The target was a DUF3775 domain-containing protein.

Target sequence: MAVEENEDGEVDLGISLEVVATVVDLARAVQEAEEAEAGRADDDEELDDDLEDEITEEMLTDYLDELNEEQQVVLIALAWVGRGDHEPEEWAEALKLATERNAAGPASAYLAGMEGLGDLLAEGVAAFGLSVEEVDR

Starting minibinder sequence: QKSKKKEERRKILLELLEKAIEIRKSEGLPEDRPITVEVGGRKYYLNPRFWRALVIYQKFLEKKEKKKQ

Co-folded model of the target and the binder:
Amino acid sequence: MAVEENEDGEVDLGISLEVVATVVDLARAVQEAEEAEAGRADDDEELDDDLEDEITEEMLTDYLDELNEEQQVVLIALAWVGRGDHEPEEWAEALKLATERNAAGPASAYLAGMEGLGDLLAEGVAAFGLSVEEVDR
Amino acid sequence: QKSKKKEERRKILLELLEKAIEIRKSEGLPEDRPITVEVGGRKYYLNPRFWRALVIYQKFLEKKEKKKQ
Repeated sequence: MAVEENEDGEVDLGISLEVVATVVDLARAVQEAEEAEAGRADDDEELDDDLEDEITEEMLTDYLDELNEEQQVVLIALAWVGRGDHEPEEWAEALKLATERNAAGPASAYLAGMEGLGDLLAEGVAAFGLSVEEVDR
Repeated sequence: QKSKKKEERRKILLELLEKAIEIRKSEGLPEDRPITVEVGGRKYYLNPRFWRALVIYQKFLEKKEKKKQ
């Protein structure tokens, strides 16, 4: 596993768990808005949940756009690990591929388009023995 | 054109936050209670996850503004 450790022997992914947890929270809000829309009849005109979905996704993409490239690449690789595309032992390969993917287009659009991004990120960090659910936020 | 639409969405988000704070304060409601807020003639349901996202976004915008100064 090509995952770096800090001086205390803790796993260091190159991104703080606080940032990952923030993205998880934003992504779960997007997922909830999308699920509410999917469960609603087309003739429910009093609630404008389509606009709520667009606004919620904008909060996520704005946050992602302000992250540096290293953070964006780590988030993509974590999502891939959480999705099962890579085992955690393949971390160096996942980072290399995520770097190449990030050169091809904005990370924010790619990440926002992933179904269940929040759960994927949570599962991705869990594969390394970390937990976004234990971050005090 | 795109920048203008983004600015309009940010205004809606900040107004939702401000109105929700006022409503909860005036009615004695807890922060985690879902409420419906009207902005620009449209109704928004502020479930707990959406509310948390609004709070995160406000803090993000405040940090971004401070960096410009």

All structures and effects on binding described here were predicted by computer, not measured.

Round 1 made the substitution I56V, and the variant was expected to surpass the starting design in binding the target. In the binder's second helix, I56 had rested against the target's T22, D25 and L26. Valine, shorter by one carbon, kept T22 and L26 and drew back from D25, which may have spared that charged side chain a hydrophobic neighbor. Elsewhere, the binder's R9 gained a salt bridge to the target's E54, while the binder's R49 lost its bridge to E32. V56 was carried forward.

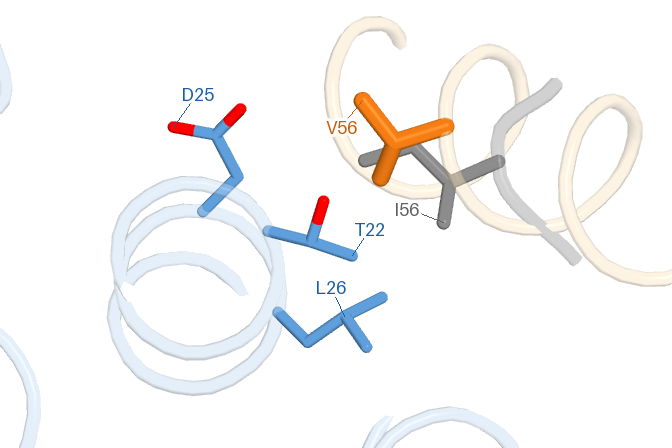
I56V beside the target's T22, D25 and L26, with the old side chain in gray, the new one in orange and target residues in blue. Only one of the repeated predictions is pictured each time, with dashes for its possible hydrogen bonds; some don't hold up in repeat predictions, and the text doesn't count them.

Round 2 tried Y57R, and the predicted verdict was strongly destabilizing for binding relative to the best design so far. Y57, also in the second helix, had lain against the target's M59 and D62 and hydrogen-bonded to D62. Arginine might seem a natural partner for aspartate, but it lacks the flat ring that covered the methionine. The variant could not be placed reliably on the target, so that explanation remained an inference. Tyrosine stayed.

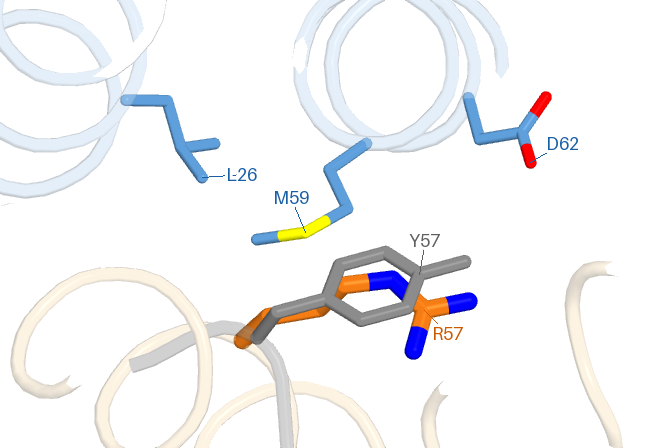
Y57R with the target's L26, M59 and D62.

With R9K + N47S + K67R in place in round 3, the modelled binder appeared to outbind the best design so far. In the first helix, K9 still touched the target's E54, I55 and E58 but gave up arginine's salt bridges to the two glutamates. In the loop before the second helix, S47 turned a simple contact with the target's E32 into a hydrogen bond. R67 grazed the target's E66, where lysine had made no lasting contact. The new hydrogen bond was a plausible help, but no substitution was tested alone. All three were kept.

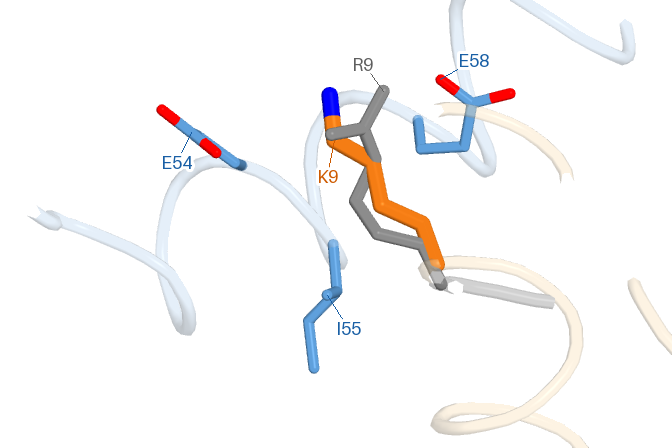
R9K with the target's E54, I55 and E58.

Round 4 modified the binder through R42T, and its predicted affinity fell below that of the best design so far. From the second strand, R42 had formed a salt bridge with the target's D49 and leaned on L51. Threonine, short and uncharged, only brushed the target's D48. This acidic patch probably needed arginine's reach and charge, and new contacts from the binder's Y44 and Y45 did not make up the loss. R42 remained.

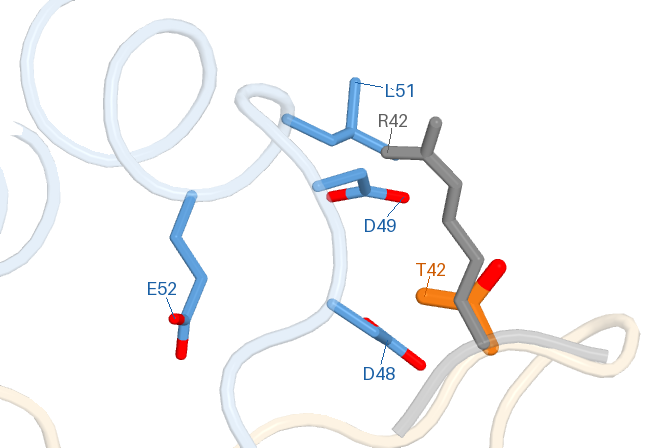
R42T with the target's D48, D49, L51 and E52.

Given L16F in round 5, the variant was expected to fall short of the best design so far. In the first helix, leucine had only just reached the target's I55, and phenylalanine made fuller contact with it. However, the binder's K9 left I55, and its K6 lost both its contact with the target's E58 and its salt bridge to D62. The larger ring may have shifted the helix at a cost greater than the local gain. It was not kept.

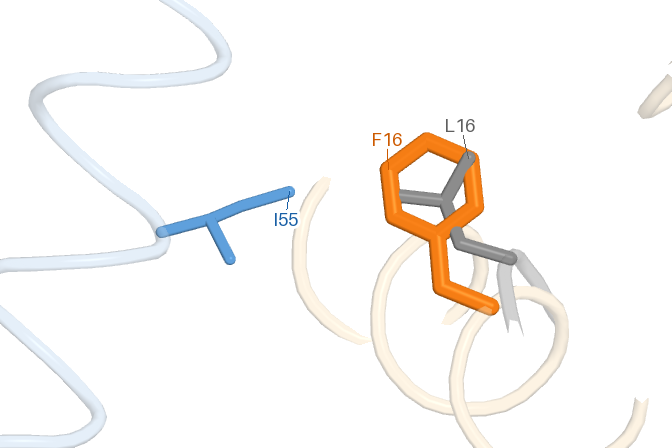
L16F with the target's I55.

For R24Y in round 6, the computed verdict was a large loss of binding against the best design so far. Neither side chain at this first-helix position made steady contact with the target, so direct contacts did not explain the result. Farther away, the binder's K6 lost its hold on the target's E58 and D62, and its K9 left E54. Removing a positive charge opposite so acidic a target, or disturbing the binder's own fold, might have contributed. Arginine was retained.

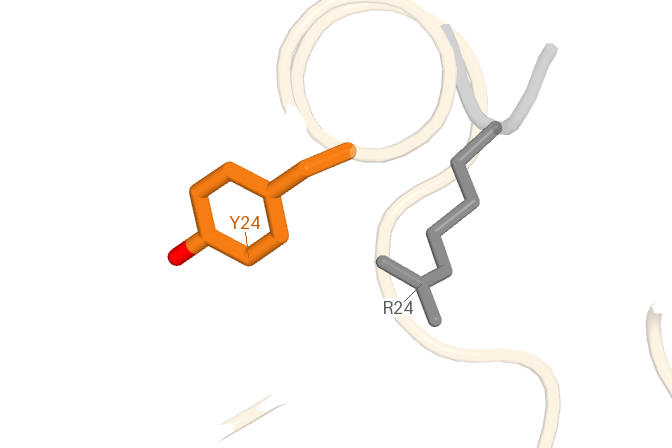
R24Y, with the old binder laid onto the new pose and no target residue close enough to be drawn.

With K6R + F50N in place in round 7, the binder was predicted to underperform the best design so far by a wide margin. R6, in the first helix, kept a salt bridge to the target's E58 and exchanged the one to D62 for one to D65. At the start of the second helix, F50 had covered the target's T56 and M59, whereas N50 left both and touched L51. Putting a small polar amide on a largely nonpolar surface was the likelier problem, although the two effects were not separated. Both substitutions were dropped.

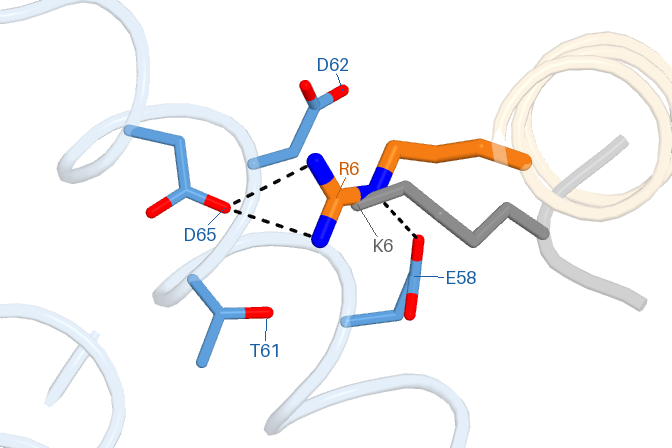
K6R with the target's E58, T61, D62 and D65.

Round 8 altered the binder through L13M + Y44S + A53K, and predicted affinity dropped far below that of the best design so far. L13 in the first helix had met the target's I55 and M59, Y44 in the second strand had met E52 and I55, and A53 in the second helix had sat against L26 and M59. The variant had no trustworthy bound structure. A long, charged lysine may not have fitted alanine's hydrophobic niche, and serine removed an aromatic surface, but no single substitution could be blamed. None was kept.

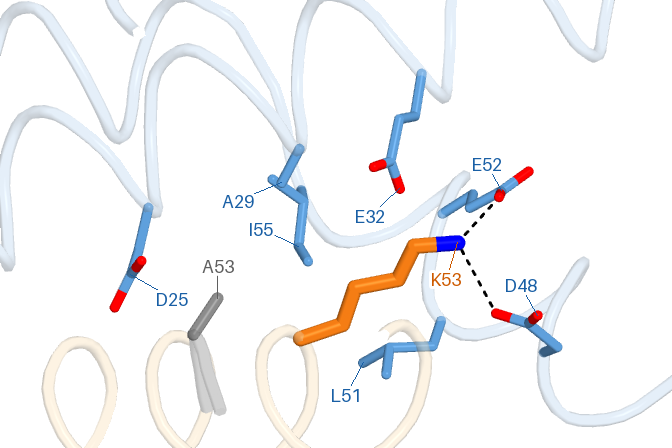
A53K with target residues including D25, A29, E32, L51, E52 and I55.

Given Y57T in round 9, the variant was expected to bind far less well than the best design so far. Threonine still touched the target's M59 but lost both the contact and the hydrogen bond with D62. The binder's L13 and Y44 also came away from the target's I55, and its A53 from L26. Together with round 2, this suggested that the site needed a ring and a far-reaching hydrogen-bonding group together, which neither replacement supplied. Y57 stayed.

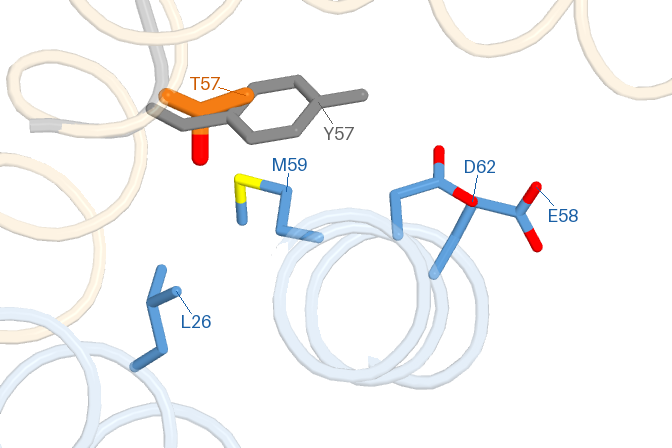
Y57T with the target's L26, E58, M59 and D62.

Round 10 tested F50I, which was computed to be about neutral for binding relative to the best design so far. Isoleucine kept phenylalanine's contact with the target's T56 and traded M59 for E52. The binder's R10 gained a salt bridge to the target's E66, while its K6 and K9 lost contacts. An aromatic ring was apparently unnecessary at position 50 if the side chain stayed hydrophobic. The substitution was not adopted in this round.

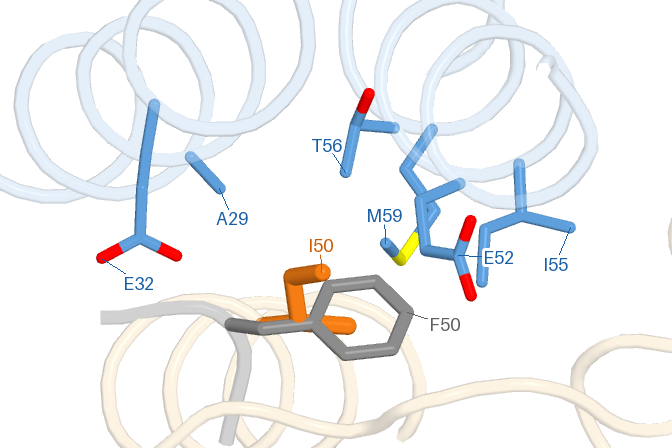
F50I with target residues including E52, I55, T56 and M59.

With F60L in place in round 11, the modelled binder appeared to roughly match the best design so far. Farther along the second helix, leucine lay against the same target residues as phenylalanine had: D62, Y63 and E66. A medium-sized nonpolar side chain seemed enough to cover Y63 and the stems of the acidic side chains beside it. With no clear gain, F60 remained.

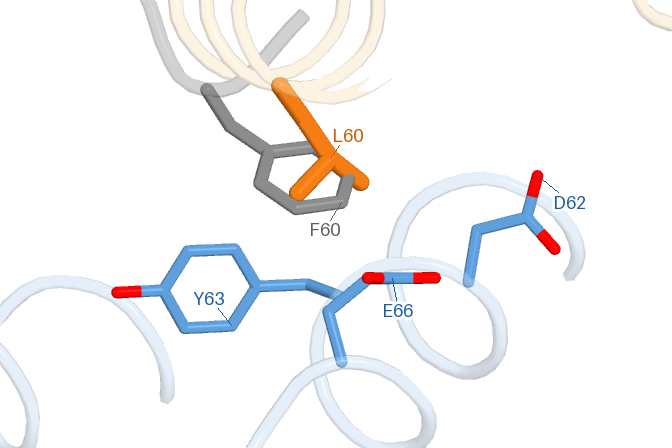
F60L with the target's D62, Y63 and E66.

Round 12 changed the binder through L54M, and its predicted affinity fell far below that of the best design so far. In the second helix, L54 had made only glancing contact with the target's M59. Methionine engaged it more fully, but the binder's A53 lost M59 and its K9 lost the target's E58. The longer chain may have displaced its neighbor or fitted the binder's own core less well, though the contacts hardly accounted for so large a drop. Leucine stayed.

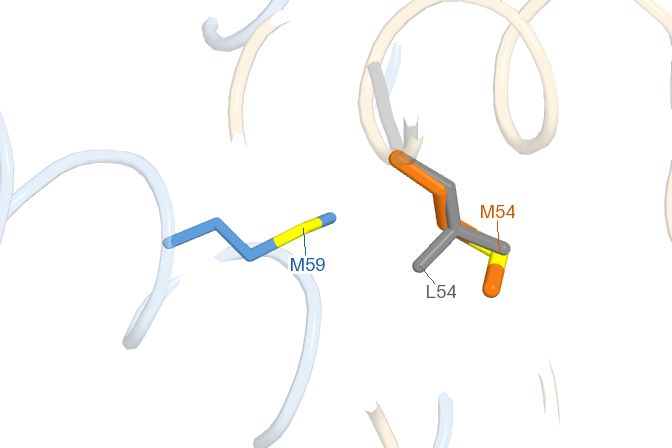
L54M with the target's M59.

Given Y45T + F50I in round 13, the variant was expected to surpass the best design so far. In the second strand, T45 only skimmed the target's E52, as tyrosine had, and I50 again met the target's E52 and T56. The first helix changed its contacts: K9 gained the target's L51 and a salt bridge to E54 while leaving I55, R10 bridged to E58, and K6 let go of E58 and D62. Since F50I alone had been about neutral, the gain pointed to Y45T or to the pairing, perhaps because threonine suits a strand. Both were carried forward.

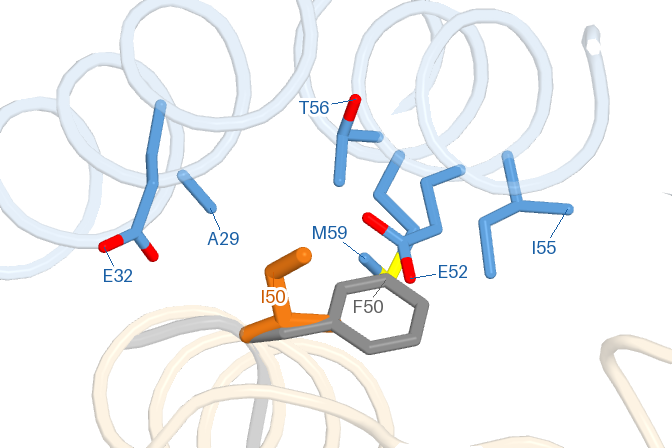
F50I with the target's A29, E32, E52, I55, T56 and M59.

For K4L in round 14, the predicted verdict was strongly destabilizing for binding compared with the best design so far. Near the start of the first helix, K4 had had no regular partner on the target, whereas leucine reached the target's L51. The binder's K9 lost L51 and its salt bridge to E54, and its R10 switched from the target's E58 to D62. The new hydrophobic contact may have pulled the helix out of a better position, and it also cost a positive charge. K4 was retained.

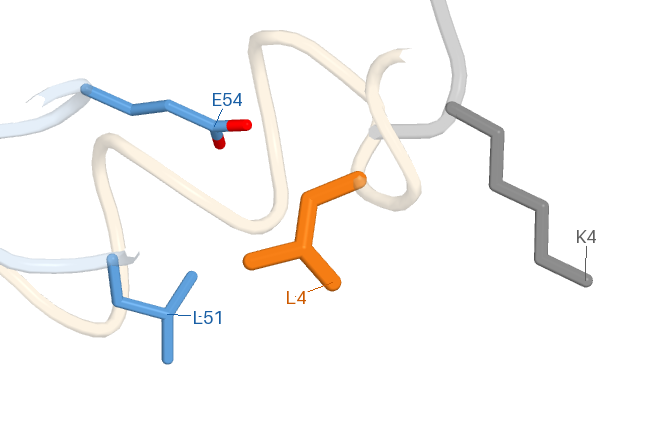
K4L with the target's L51 and E54, the old binder laid onto the new pose.

With E8A in place in round 15, the binder was predicted to roughly match the best design so far. Neither residue at this first-helix position engaged the target consistently, and the only addition was a contact between the binder's K5 and the target's L47. Removing a negative charge brought no evident benefit here, despite the target's acidity. The substitution was set aside.

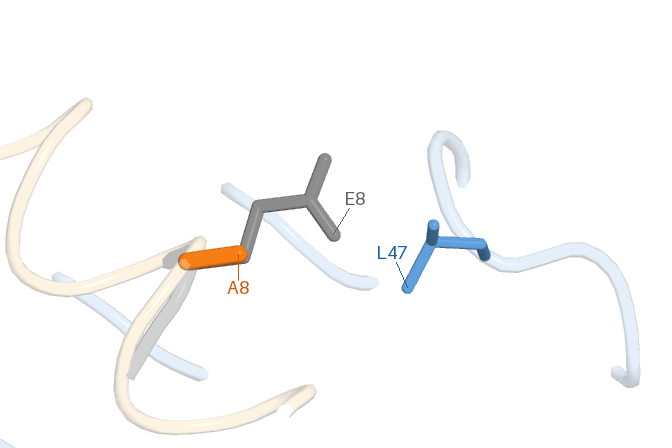
E8A with the target's L47.

Round 16 modified the binder through S3P, and predicted affinity held about level with the best design so far. Neither serine nor proline had a lasting contact with the target. Proline disrupts the middle of a helix but is often tolerated in the opening turn, which probably applied here. The binder's R24 gained a hydrogen bond to the backbone of the target's R137, without a clear payoff. S3 remained.

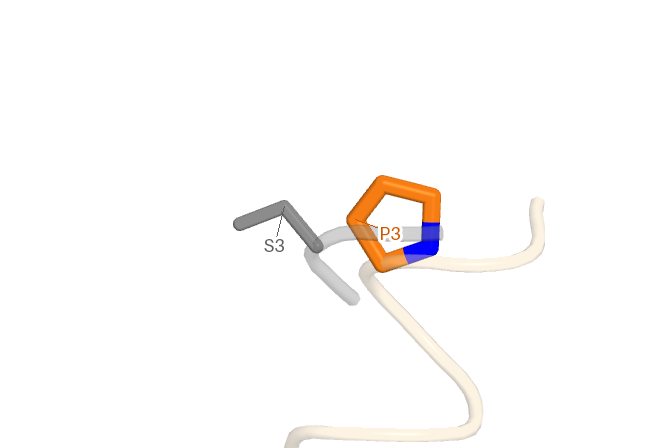
S3P, with no target residue close enough to be drawn.

Given L17A in round 17, the variant was expected to bind better than the best design so far. This first-helix position made no steady contact with the target before or after, so the effect was presumably indirect. The binder's R10 added a salt bridge to the target's D62, its L13 reached E58, and its R24 hydrogen-bonded to the backbone of R137. The smaller side chain may have let the helix settle more favorably. A17 was kept.

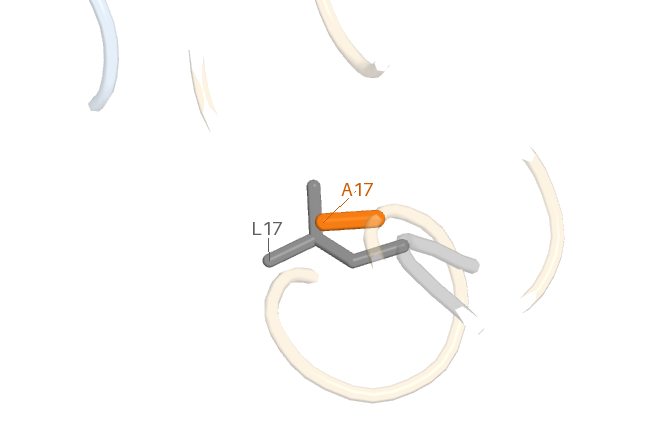
L17A, with no target residue near enough to be drawn.

The round 17 variant was the best overall, combining R9K + L17A + Y45T + N47S + F50I + I56V + K67R. It had a confidently modelled interface and was predicted to bind far better than the starting design.

Final sequence: QKSKKKEEKRKILLELAEKAIEIRKSEGLPEDRPITVEVGGRKYTLSPRIWRALVVYQKFLEKKEKRKQ

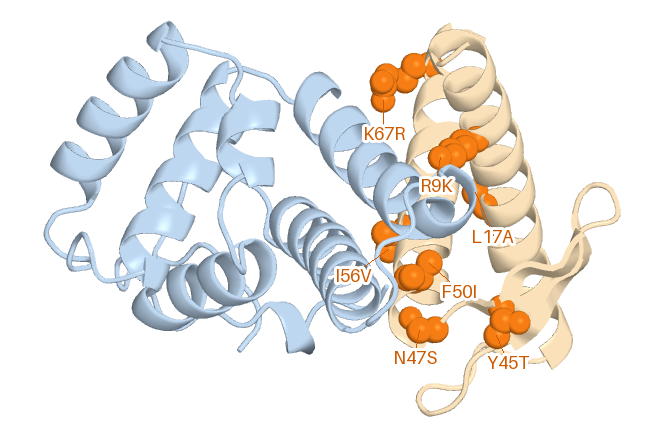
The whole final complex, with the target in pale blue, the binder in pale orange and the side chains that differ from the start as orange spheres.

The predictions favored a binder that laid closely fitting nonpolar side chains over the target's L26, I55, T56, M59 and Y63. On the binder, that meant leucine at 13 and 54, isoleucine or phenylalanine at 50, a small residue at 53, valine at 56, and phenylalanine or leucine at 60. Y57 was especially sensitive, covering the target's M59 while hydrogen-bonding to D62.

Around this center, the models favored positive or hydrogen-bonding partners for the target's acids. Binder R42 served the D48 and D49 patch, K9 met E54, R10 met E58 and D62, R52 met D25, K64 met E66, and S47 bonded to E32. Of these, only R42 was tested by a single substitution. At the margins, the preferred design had alanine at 17 and threonine at 45.

The predictions argued against extra bulk or reach at binder positions 16 and 54, and against replacing K4 or R24 with hydrophobic residues. Less directly, they warned against polar or charged side chains at 50 and 53. A fuller contact at one position was repeatedly outweighed by losses elsewhere, so the favored substitutions were those that suited the interface as a whole.